Client: The target is the CheY-P phosphatase CheX from Eubacteriales.

Target sequence: MKQGLDVKHINPFLQSTMKIFENAAQIKLVLGKPSVAVLDFPDHILALQVGVTGDLKGQVLLVMTIDNAKTVASKMMFGMPVTELDEMSTSALSELSNMIMGNTATLFSTQSIRIDITPPMVMLGTQMHITSEAQALKVPLIFEGNELVSLYICVAKE

Starting binder: SKLTHEMFDQLLRIVLLRTSDPEEREKIRQYFEEIKERAPDGVSAEDIQEVYDYVLRAIGYISPFLRKLFEMLIRMLQ

Predicted structure:
């Protein structure tokens, strides 16, 4: 039997993502239409993967094109040009995911839901297929009329 | 050269994401405001170094990214 997605278990991830992108990178995101998705990425992408354990179990991914990853990293570095994704820029993106997930854990704690998060993994590649036991909810995140990043929430109650 | 107050406020926003304690957050905001008051034309590299030292003491930890960000800003302003 597939586990359903509970909106109360989704909203903290969305709220945190929007808050952190705005405050750390001056990027005001607009939510796109959520959908059930598989984790298949034929294009050249960067994915920030964070594991979730505790009252919820699974993973969360922030997925973006290489060009969008450069844009986000540049904004976190006060507009410094990013021509290549190097140690500084990937550190920026990892920090972004850490702040998102830290804020998410805080929001869940106010609901008496305890989660632990893993250090983020930066994955770069083409034609990536990622497996998940929990159903994946994709939420596209829009900046200036275009998808900047997609949030994939792949968690279920433990 | 000098960091604008706008960019300094952006640095504050990033720093505040690392602590949720309301009292600690308010002390950090006040510290940034004091720097801006003494630096009306912009914040110097020396001021940014002081801010780094303050944030490390106040929060007790600085992430690898935040350390690199402070170092980048100091270098750009020298």
């Amino acid at each position: 039997m597939k586990q359903g997605l509970d909106v109360k278990h989704i909203n903290p991830f969305l709220q945190s993502t929007m808050k952190i992108f705005e405050n750390a990178a001056q990027i005001k995101l607009v939510l796109g239409k959520p959908s059930v998705a598989v984790l298949d990425f034929p294009d050249h992408i960067l994915a920030l993967q964070v594991g979730v354990t505790g009252d919820l179990k699974g993973q969360v991914l922030l997925v973006m094109t290489i060009d969008n990853a450069k844009t986000v990293a540049s904004k976190m570095m006060f507009g410094m040009p990013v021509t290549e994704l190097d140690e500084m820029s990937t550190s920026a993106l990892s920090e972004l995911s850490n702040m998102i997930m830290g804020n998410t854990a805080t929001l869940f704690s106010t609901q008496s839901i305890r989660i632990d998060i893993t250090p983020p993994m930066v994955m770069l590649g083409t034609q990536m297929h990622i497996t998940s036991e929990a159903q994946a909810l994709k939420v596209p995140l829009i900046f200036e009329g275009n998808e900047l990043v997609s949030l994939y929430i792949c968690v279920a109650k433990e | 050269s000098k960091l604008t107050h706008e960019m300094f406020d952006q640095l504050l926003r990033i720093v505040l994401l690392r602590t949720s304690d309301p009292e600690e957050r308010e002390k950090i905001r006040q510290y940034f405001e004091e720097i801006k008051e003494r630096a009306p034309d912009g914040v110097s590299a020396e001021d940014i170094q002081e801010v780094y030292d303050y944030v490390l003491r106040a929060i007790g930890y600085i992430s690898p990214f935040l350390r690199k960000l402070f170092e980048m800003l100091i270098r750009m302003l020298q």

Consultant: Every structure and binding change here is a computed prediction, with nothing measured.

Client: Does L17Y+R18F help or hurt binding?

Consultant: Neither, by prediction. In the binder's first helix, Tyr17 gives up leucine's contacts with target Ile20, Asn23 and Ala24, but hydrogen-bonds to the backbone of target Asn98. Phe18 rests against target Glu95, where arginine forms a salt bridge. Gains and losses may cancel, and the starting binder remains the working design.

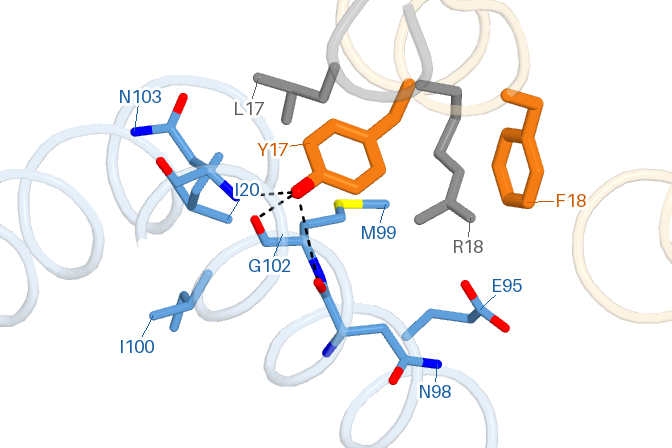
L17Y+R18F near target Ile20, Glu95, Asn98 and Met99, with old side chains gray, new ones orange and target residues blue. Dashes in these pictures mark polar contacts in a single prediction; the text follows the consensus of the predictions, so the two can differ.

Client: Can I order L11I without losing binding?

Consultant: Yes, predicted binding holds steady. Either side chain meets target Phe78 from the first helix, and their similar size and hydrophobicity probably make them interchangeable. Leu11 stays.

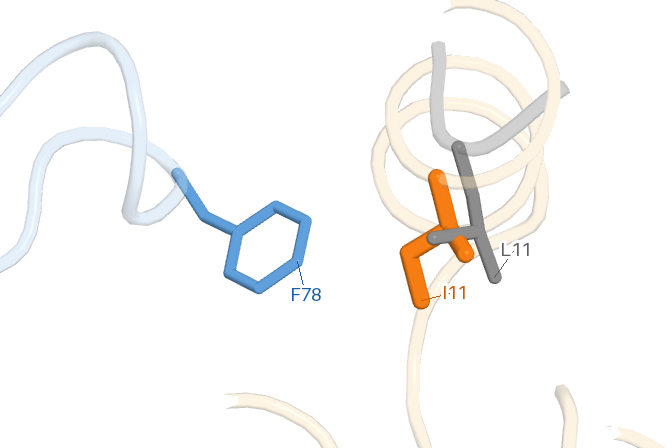
L11I beside target Phe78.

Client: Is D47E+R67V likely to gain or lose affinity?

Consultant: It is predicted to lose affinity. These binder positions, in the third and fourth helices, make no lasting target contact before or after, so their contacts don't explain the drop. Valine's poor fit to helices might contribute.

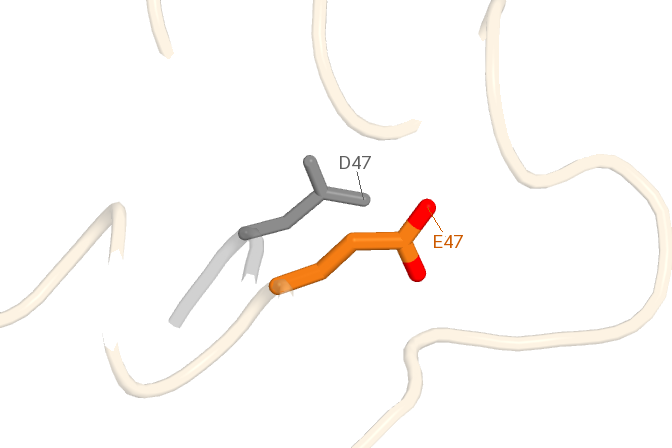
D47E, with no target residue close enough to draw.

Client: Does L11P+K68E help or hurt?

Consultant: It hurts predicted binding. Lys68, in the binder's fourth helix, forms a salt bridge with target Glu87, and glutamate replaces that attraction with neighboring negative charges. Pro11 still reaches target Phe78, but proline tends to distort helices. Either mutation could be responsible.

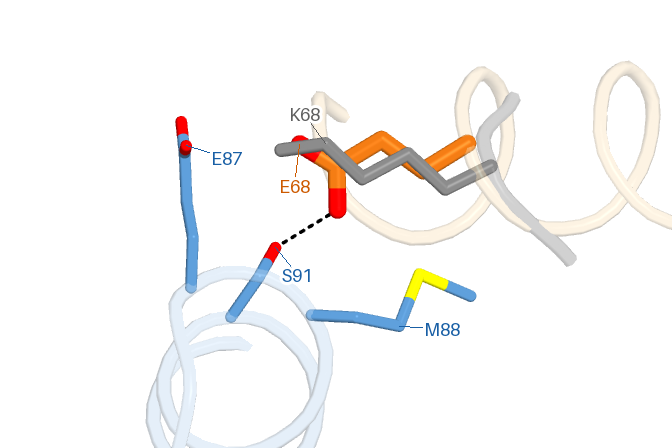
K68E near target Glu87, Met88 and Ser91.

Client: Is L11F+L69M safe to order?

Consultant: No, predicted binding falls sharply. Both binder positions keep touching target Phe78, and Met69, in the fourth helix, also reaches target Met77 and Met88. More contact need not mean a better fit: the bulkier Phe11 may crowd this patch, though the pair leaves the cause open.

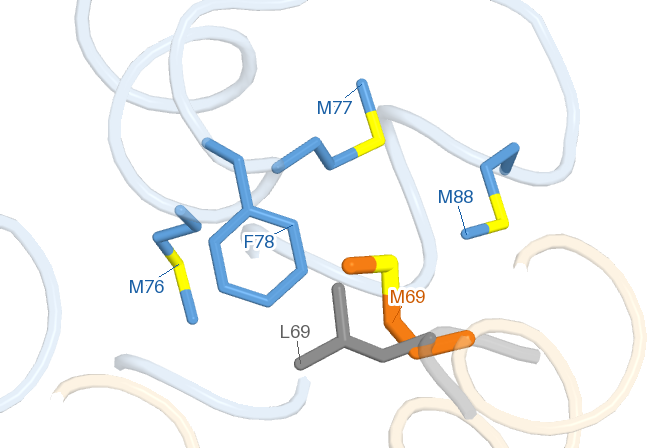
L69M among target Met76, Met77, Phe78 and Met88.

Client: How do you assess R13L for affinity?

Consultant: A loss is likely. Arg13, in the binder's first helix, only grazes target Asn23 and Gln26, while leucine settles against Asn23. However, binder Gln10 loses its hydrogen bonds to the backbone of target Asn23 and Ala24, and binder Met7 leaves target Phe78. This polar edge seems to suit a long polar side chain better.

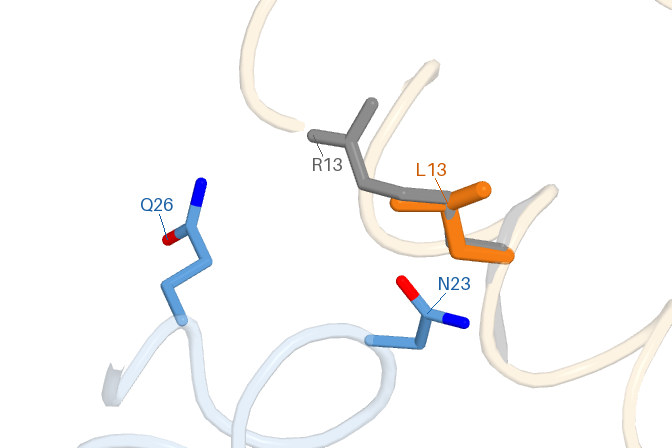
R13L beside target Asn23 and Gln26.

Client: What does M7V+L73W do to binding?

Consultant: It hurts badly in the prediction. Val7 in the first helix and Trp73 in the fourth both touch target Phe78, as their predecessors do, but binder Gln10 again loses its hydrogen bonds to the target backbone. Tryptophan may be too large here, although its effect can't be separated from valine's.

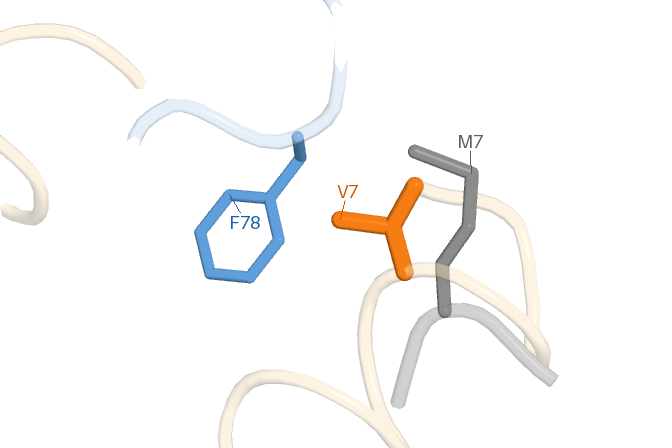
M7V beside target Phe78.

Client: Could I order F65R+M72V and keep binding?

Consultant: No, expect a steep drop. In the working design's fourth helix, Phe65 nestles among target Met76, Met77, Met88, Ser91, Ala92 and Glu95, while Met72 lies against target Met77 and Met80. The variant has no reliable predicted placement, so its contacts are unknown. A charge in that largely hydrophobic pocket, plus a shorter neighbor, plausibly removes the anchor.

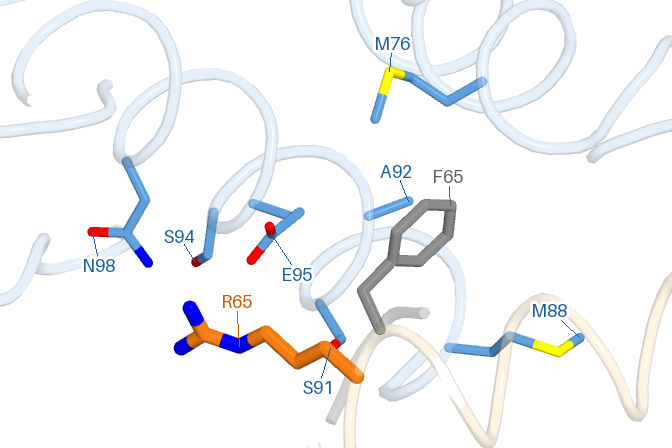
F65R with target Met76, Met88, Ala92 and Glu95.

Client: Would R18Q+L73F gain or lose affinity?

Consultant: Probably neither. Binder Gln18 trades the salt bridge to target Glu95 for a hydrogen bond, and binder Phe73 keeps leucine's contact with target Phe78. That salt bridge again looks dispensable, and position 73 appears to accept a modest ring. Neither mutation is kept.

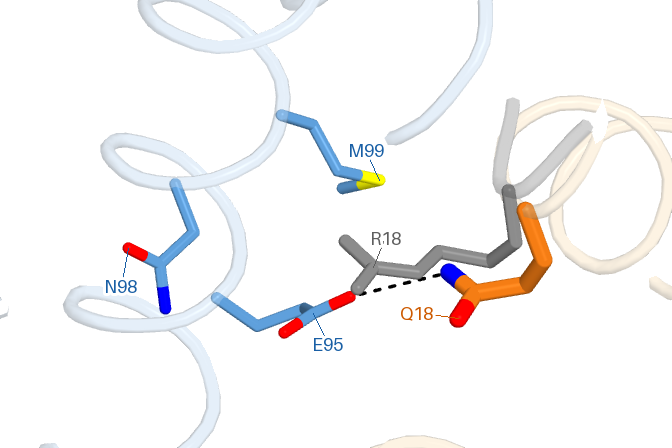
R18Q near target Glu95, Asn98 and Met99.

Client: Is F65R+L69Q a help or a hindrance?

Consultant: A major hindrance to predicted binding. Binder Arg65 abandons the methionine-lined pocket, forming a salt bridge with target Glu95 and touching Asn98. Binder Gln69 also lies against Glu95, losing leucine's contact with target Phe78. The new polar contacts seem a poor exchange for hydrophobic burial.

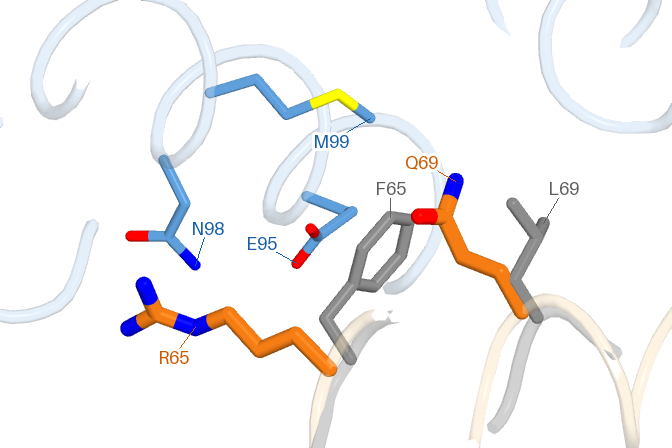
F65R+L69Q near target Glu95, Asn98 and Met99, with the old binder laid onto the new pose.

Client: Can I order L3M without worrying about binding?

Consultant: Yes, predicted binding improves. Position 3 sits in the loop before the binder's first helix, and neither residue holds a consistent target contact, so the contacts offer no explanation. L3M enters the working design.

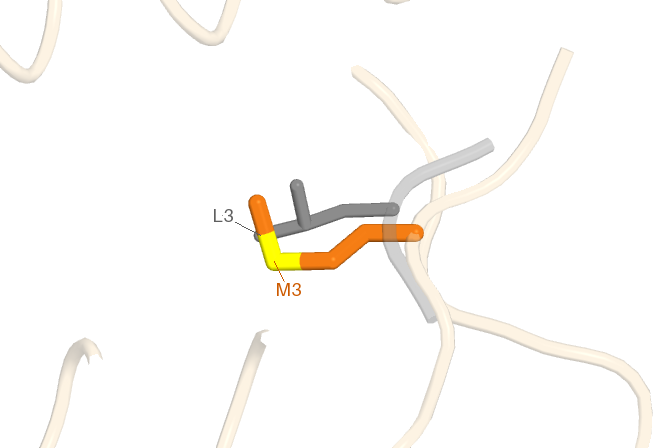
L3M, with no target residue close enough to draw.

Client: Which way does affinity go with I14M+L17I?

Consultant: It is predicted to rise. In the binder's first helix, Met14 keeps the contacts with target Ala24 and Phe78 and extends to Met99. Ile17 retains target Ile20 and Met99 but releases Asn23 and Ala24. Binder Met3 now reaches target Phe78, and binder Gln10 shifts a hydrogen bond from the backbone of target Asn23 to that of Lys75. The pair may fit this hydrophobic surface more snugly, and both join the working design.

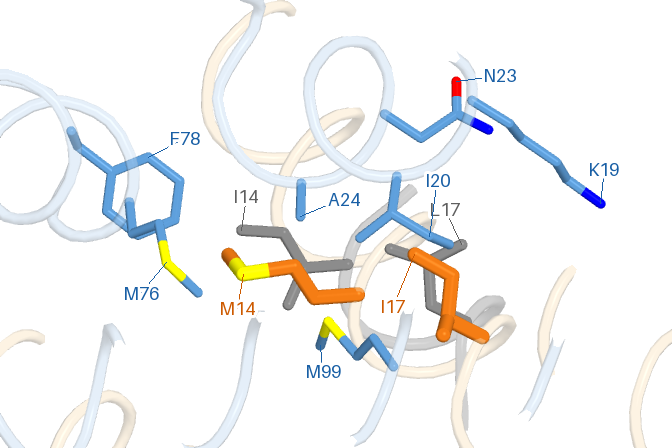
I14M+L17I near target Ile20, Asn23, Ala24, Phe78 and Met99.

Client: Does M7D+M14I help or hurt?

Consultant: Neither, as modelled. Binder Asp7 still touches target Phe78, so that position apparently needn't be hydrophobic. Restoring binder Ile14 loses target Met99, while binder Ile17 picks up target Asn23 and Ala24. This cautions against crediting Met14 alone for the previous gain. The working design is unchanged.

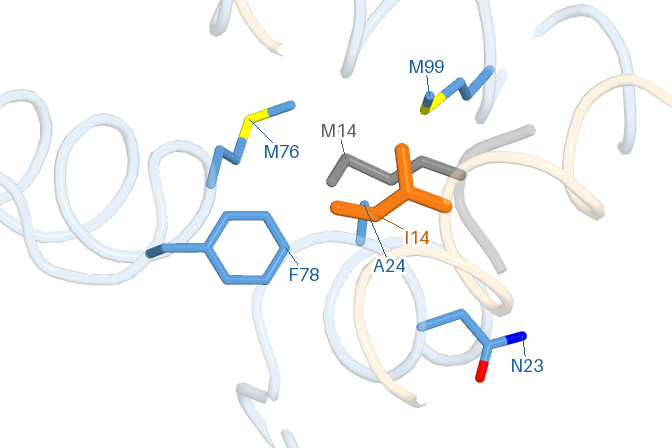
M14I near target Ala24, Phe78 and Met99.

Client: Would binding survive if I order R18S+F65M?

Consultant: It is expected to fall a long way. Binder Ser18 loses arginine's contacts with target Glu95 and Met99. Binder Met65 keeps only target Ala92 and Glu95, letting go of the pocket's methionines. Since other replacements for Arg18 are tolerated, I suspect the missing ring, though this variant doesn't isolate it.

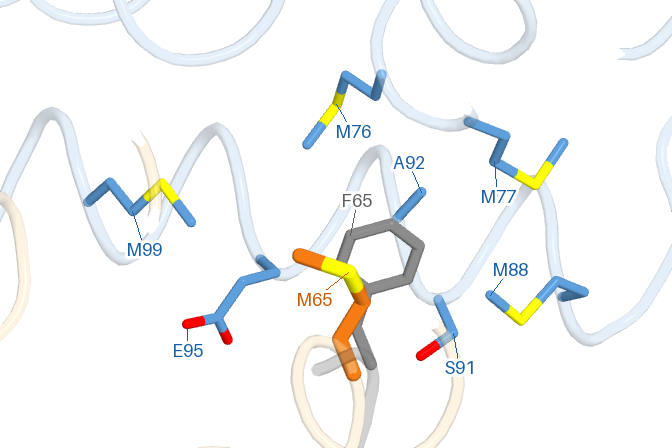
F65M among target Met76, Met77, Met88, Ala92 and Glu95.

Client: Is L66I likely to gain or lose affinity?

Consultant: Likely neither. Leu66, in the binder's fourth helix, just brushes target Glu95, and isoleucine brushes Glu95 and Met99. Such glancing contact probably contributes little, and leucine stays.

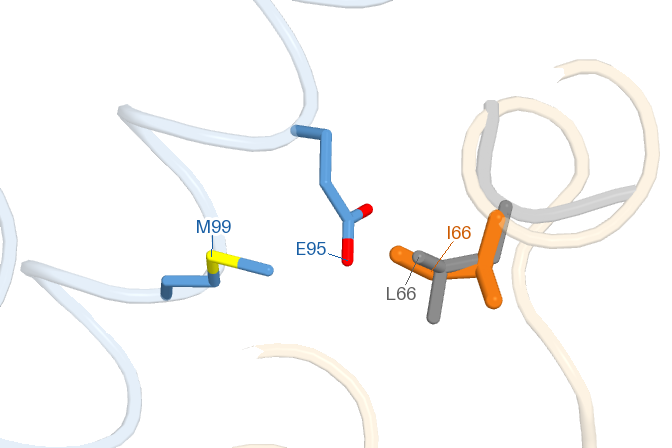
L66I near target Glu95 and Met99.

Client: Does P64I help or hurt?

Consultant: Neither is predicted. At the start of the binder's fourth helix, both residues only skim target Ser91, so the added hydrophobic bulk seems to find little to cover. Pro64 stays.

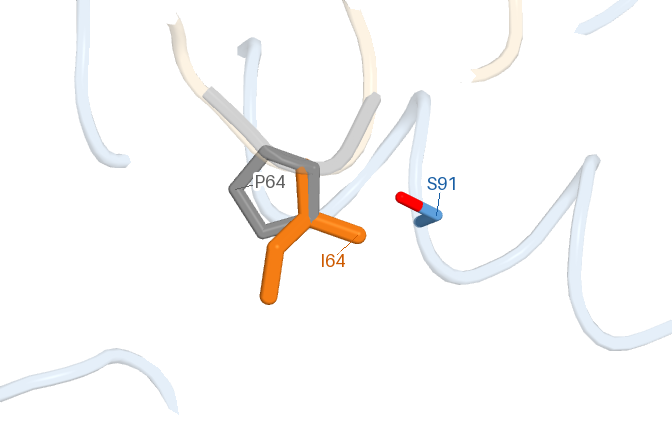
P64I beside target Ser91.

Client: Is E6H+K68A a safe order?

Consultant: No, binding likely drops. Binder Ala68 still touches target Met88 but cannot form the salt bridge with Glu87. In the binder's first helix, His6 loses glutamate's faint contact with target Gln26. Both variants that remove Lys68 fare worse, suggesting its charge matters, although each carries a second mutation.

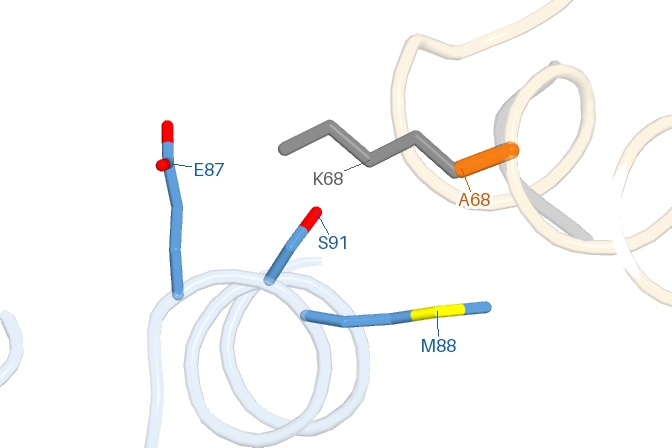
K68A near target Glu87, Met88 and Ser91.

Client: What is the affinity outlook for Q10M+L11F?

Consultant: A large loss is predicted. Binder Gln10 hydrogen-bonds to the backbone of target Ala24 and Lys75; methionine still touches target Gln26 and Phe78 but cannot make those bonds. Binder Arg13 also loses its hold on target Asn23. Phe11 keeps leucine's contact with Phe78, yet appears in a second heavy loss, so crowding may contribute alongside the missing bonds.

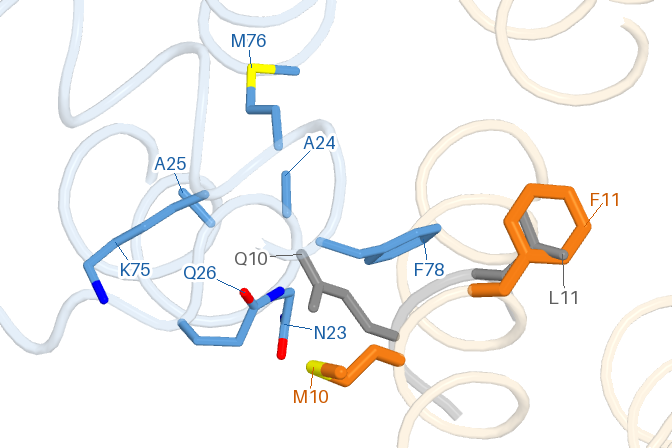
Q10M+L11F near target Ala24, Gln26, Lys75 and Phe78.

Client: Does M7N+R18E help or hurt binding?

Consultant: It helps, according to the prediction. Binder Asn7 keeps the contact with target Phe78, and binder Glu6 now rests against target Gln26. Yet binder Glu18 replaces the salt bridge with a like charge near target Glu95, and binder Ser63 loses its hydrogen bond to that residue. The contacts don't account for the gain, and neither mutation can take sole credit. Both enter the working design.

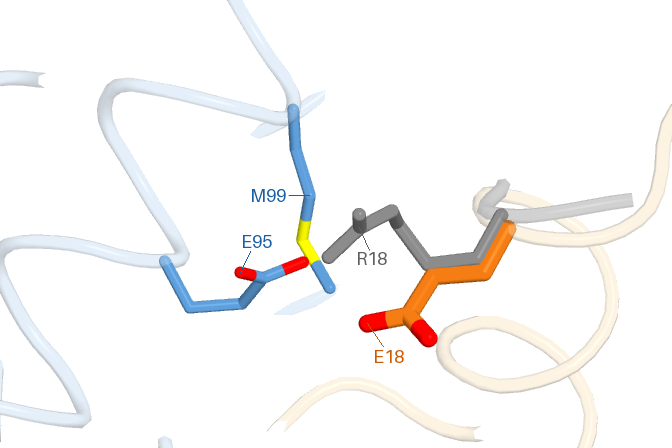
R18E near target Glu95 and Met99.

Client: Which design comes out best overall?

Consultant: That one, carrying L3M+M7N+I14M+L17I+R18E. Its predicted binding is far better than the starting binder's, and its interface is modelled with confidence.

Final binder: SKMTHENFDQLLRMVLIETSDPEEREKIRQYFEEIKERAPDGVSAEDIQEVYDYVLRAIGYISPFLRKLFEMLIRMLQ

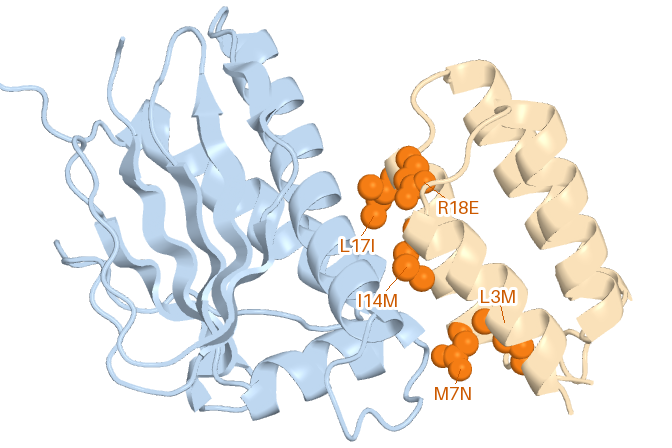
The final complex, with the target pale blue, the binder pale orange and side chains that differ from the start as orange spheres.

Client: What does this target want from a binder?

Consultant: The predictions favor hydrophobic coverage of Phe78 and the surrounding methionines of the target, supplied by the binder's first and fourth helices. Binder Phe65 appears to be the anchor, with its ring in the pocket formed by target Met76, Met77, Met88 and Ala92. Binder Leu11, Leu69, Met72 and Leu73 cover the adjoining surface with medium-sized hydrophobic side chains. Met14 and Ile17 together extend that coverage to target Ile20, Ala24 and Met99, and Met3 is favored in the opening loop.

Around the edge, the predictions favor binder Gln10 for hydrogen bonds to the target backbone, Arg13 beside target Asn23, and Lys68 opposite target Glu87. Binder positions 7 and 18 are more permissive: Asn7 with Glu18 does best, and a salt bridge from position 18 to target Glu95 appears unnecessary.

They argue against replacing the binder's Phe65, Gln10, Arg13 or Lys68, and against phenylalanine or proline at 11, a polar residue at 69 or tryptophan at 73. Apart from Arg13, those warnings rest on paired mutations, so the blame on any single residue remains an inference.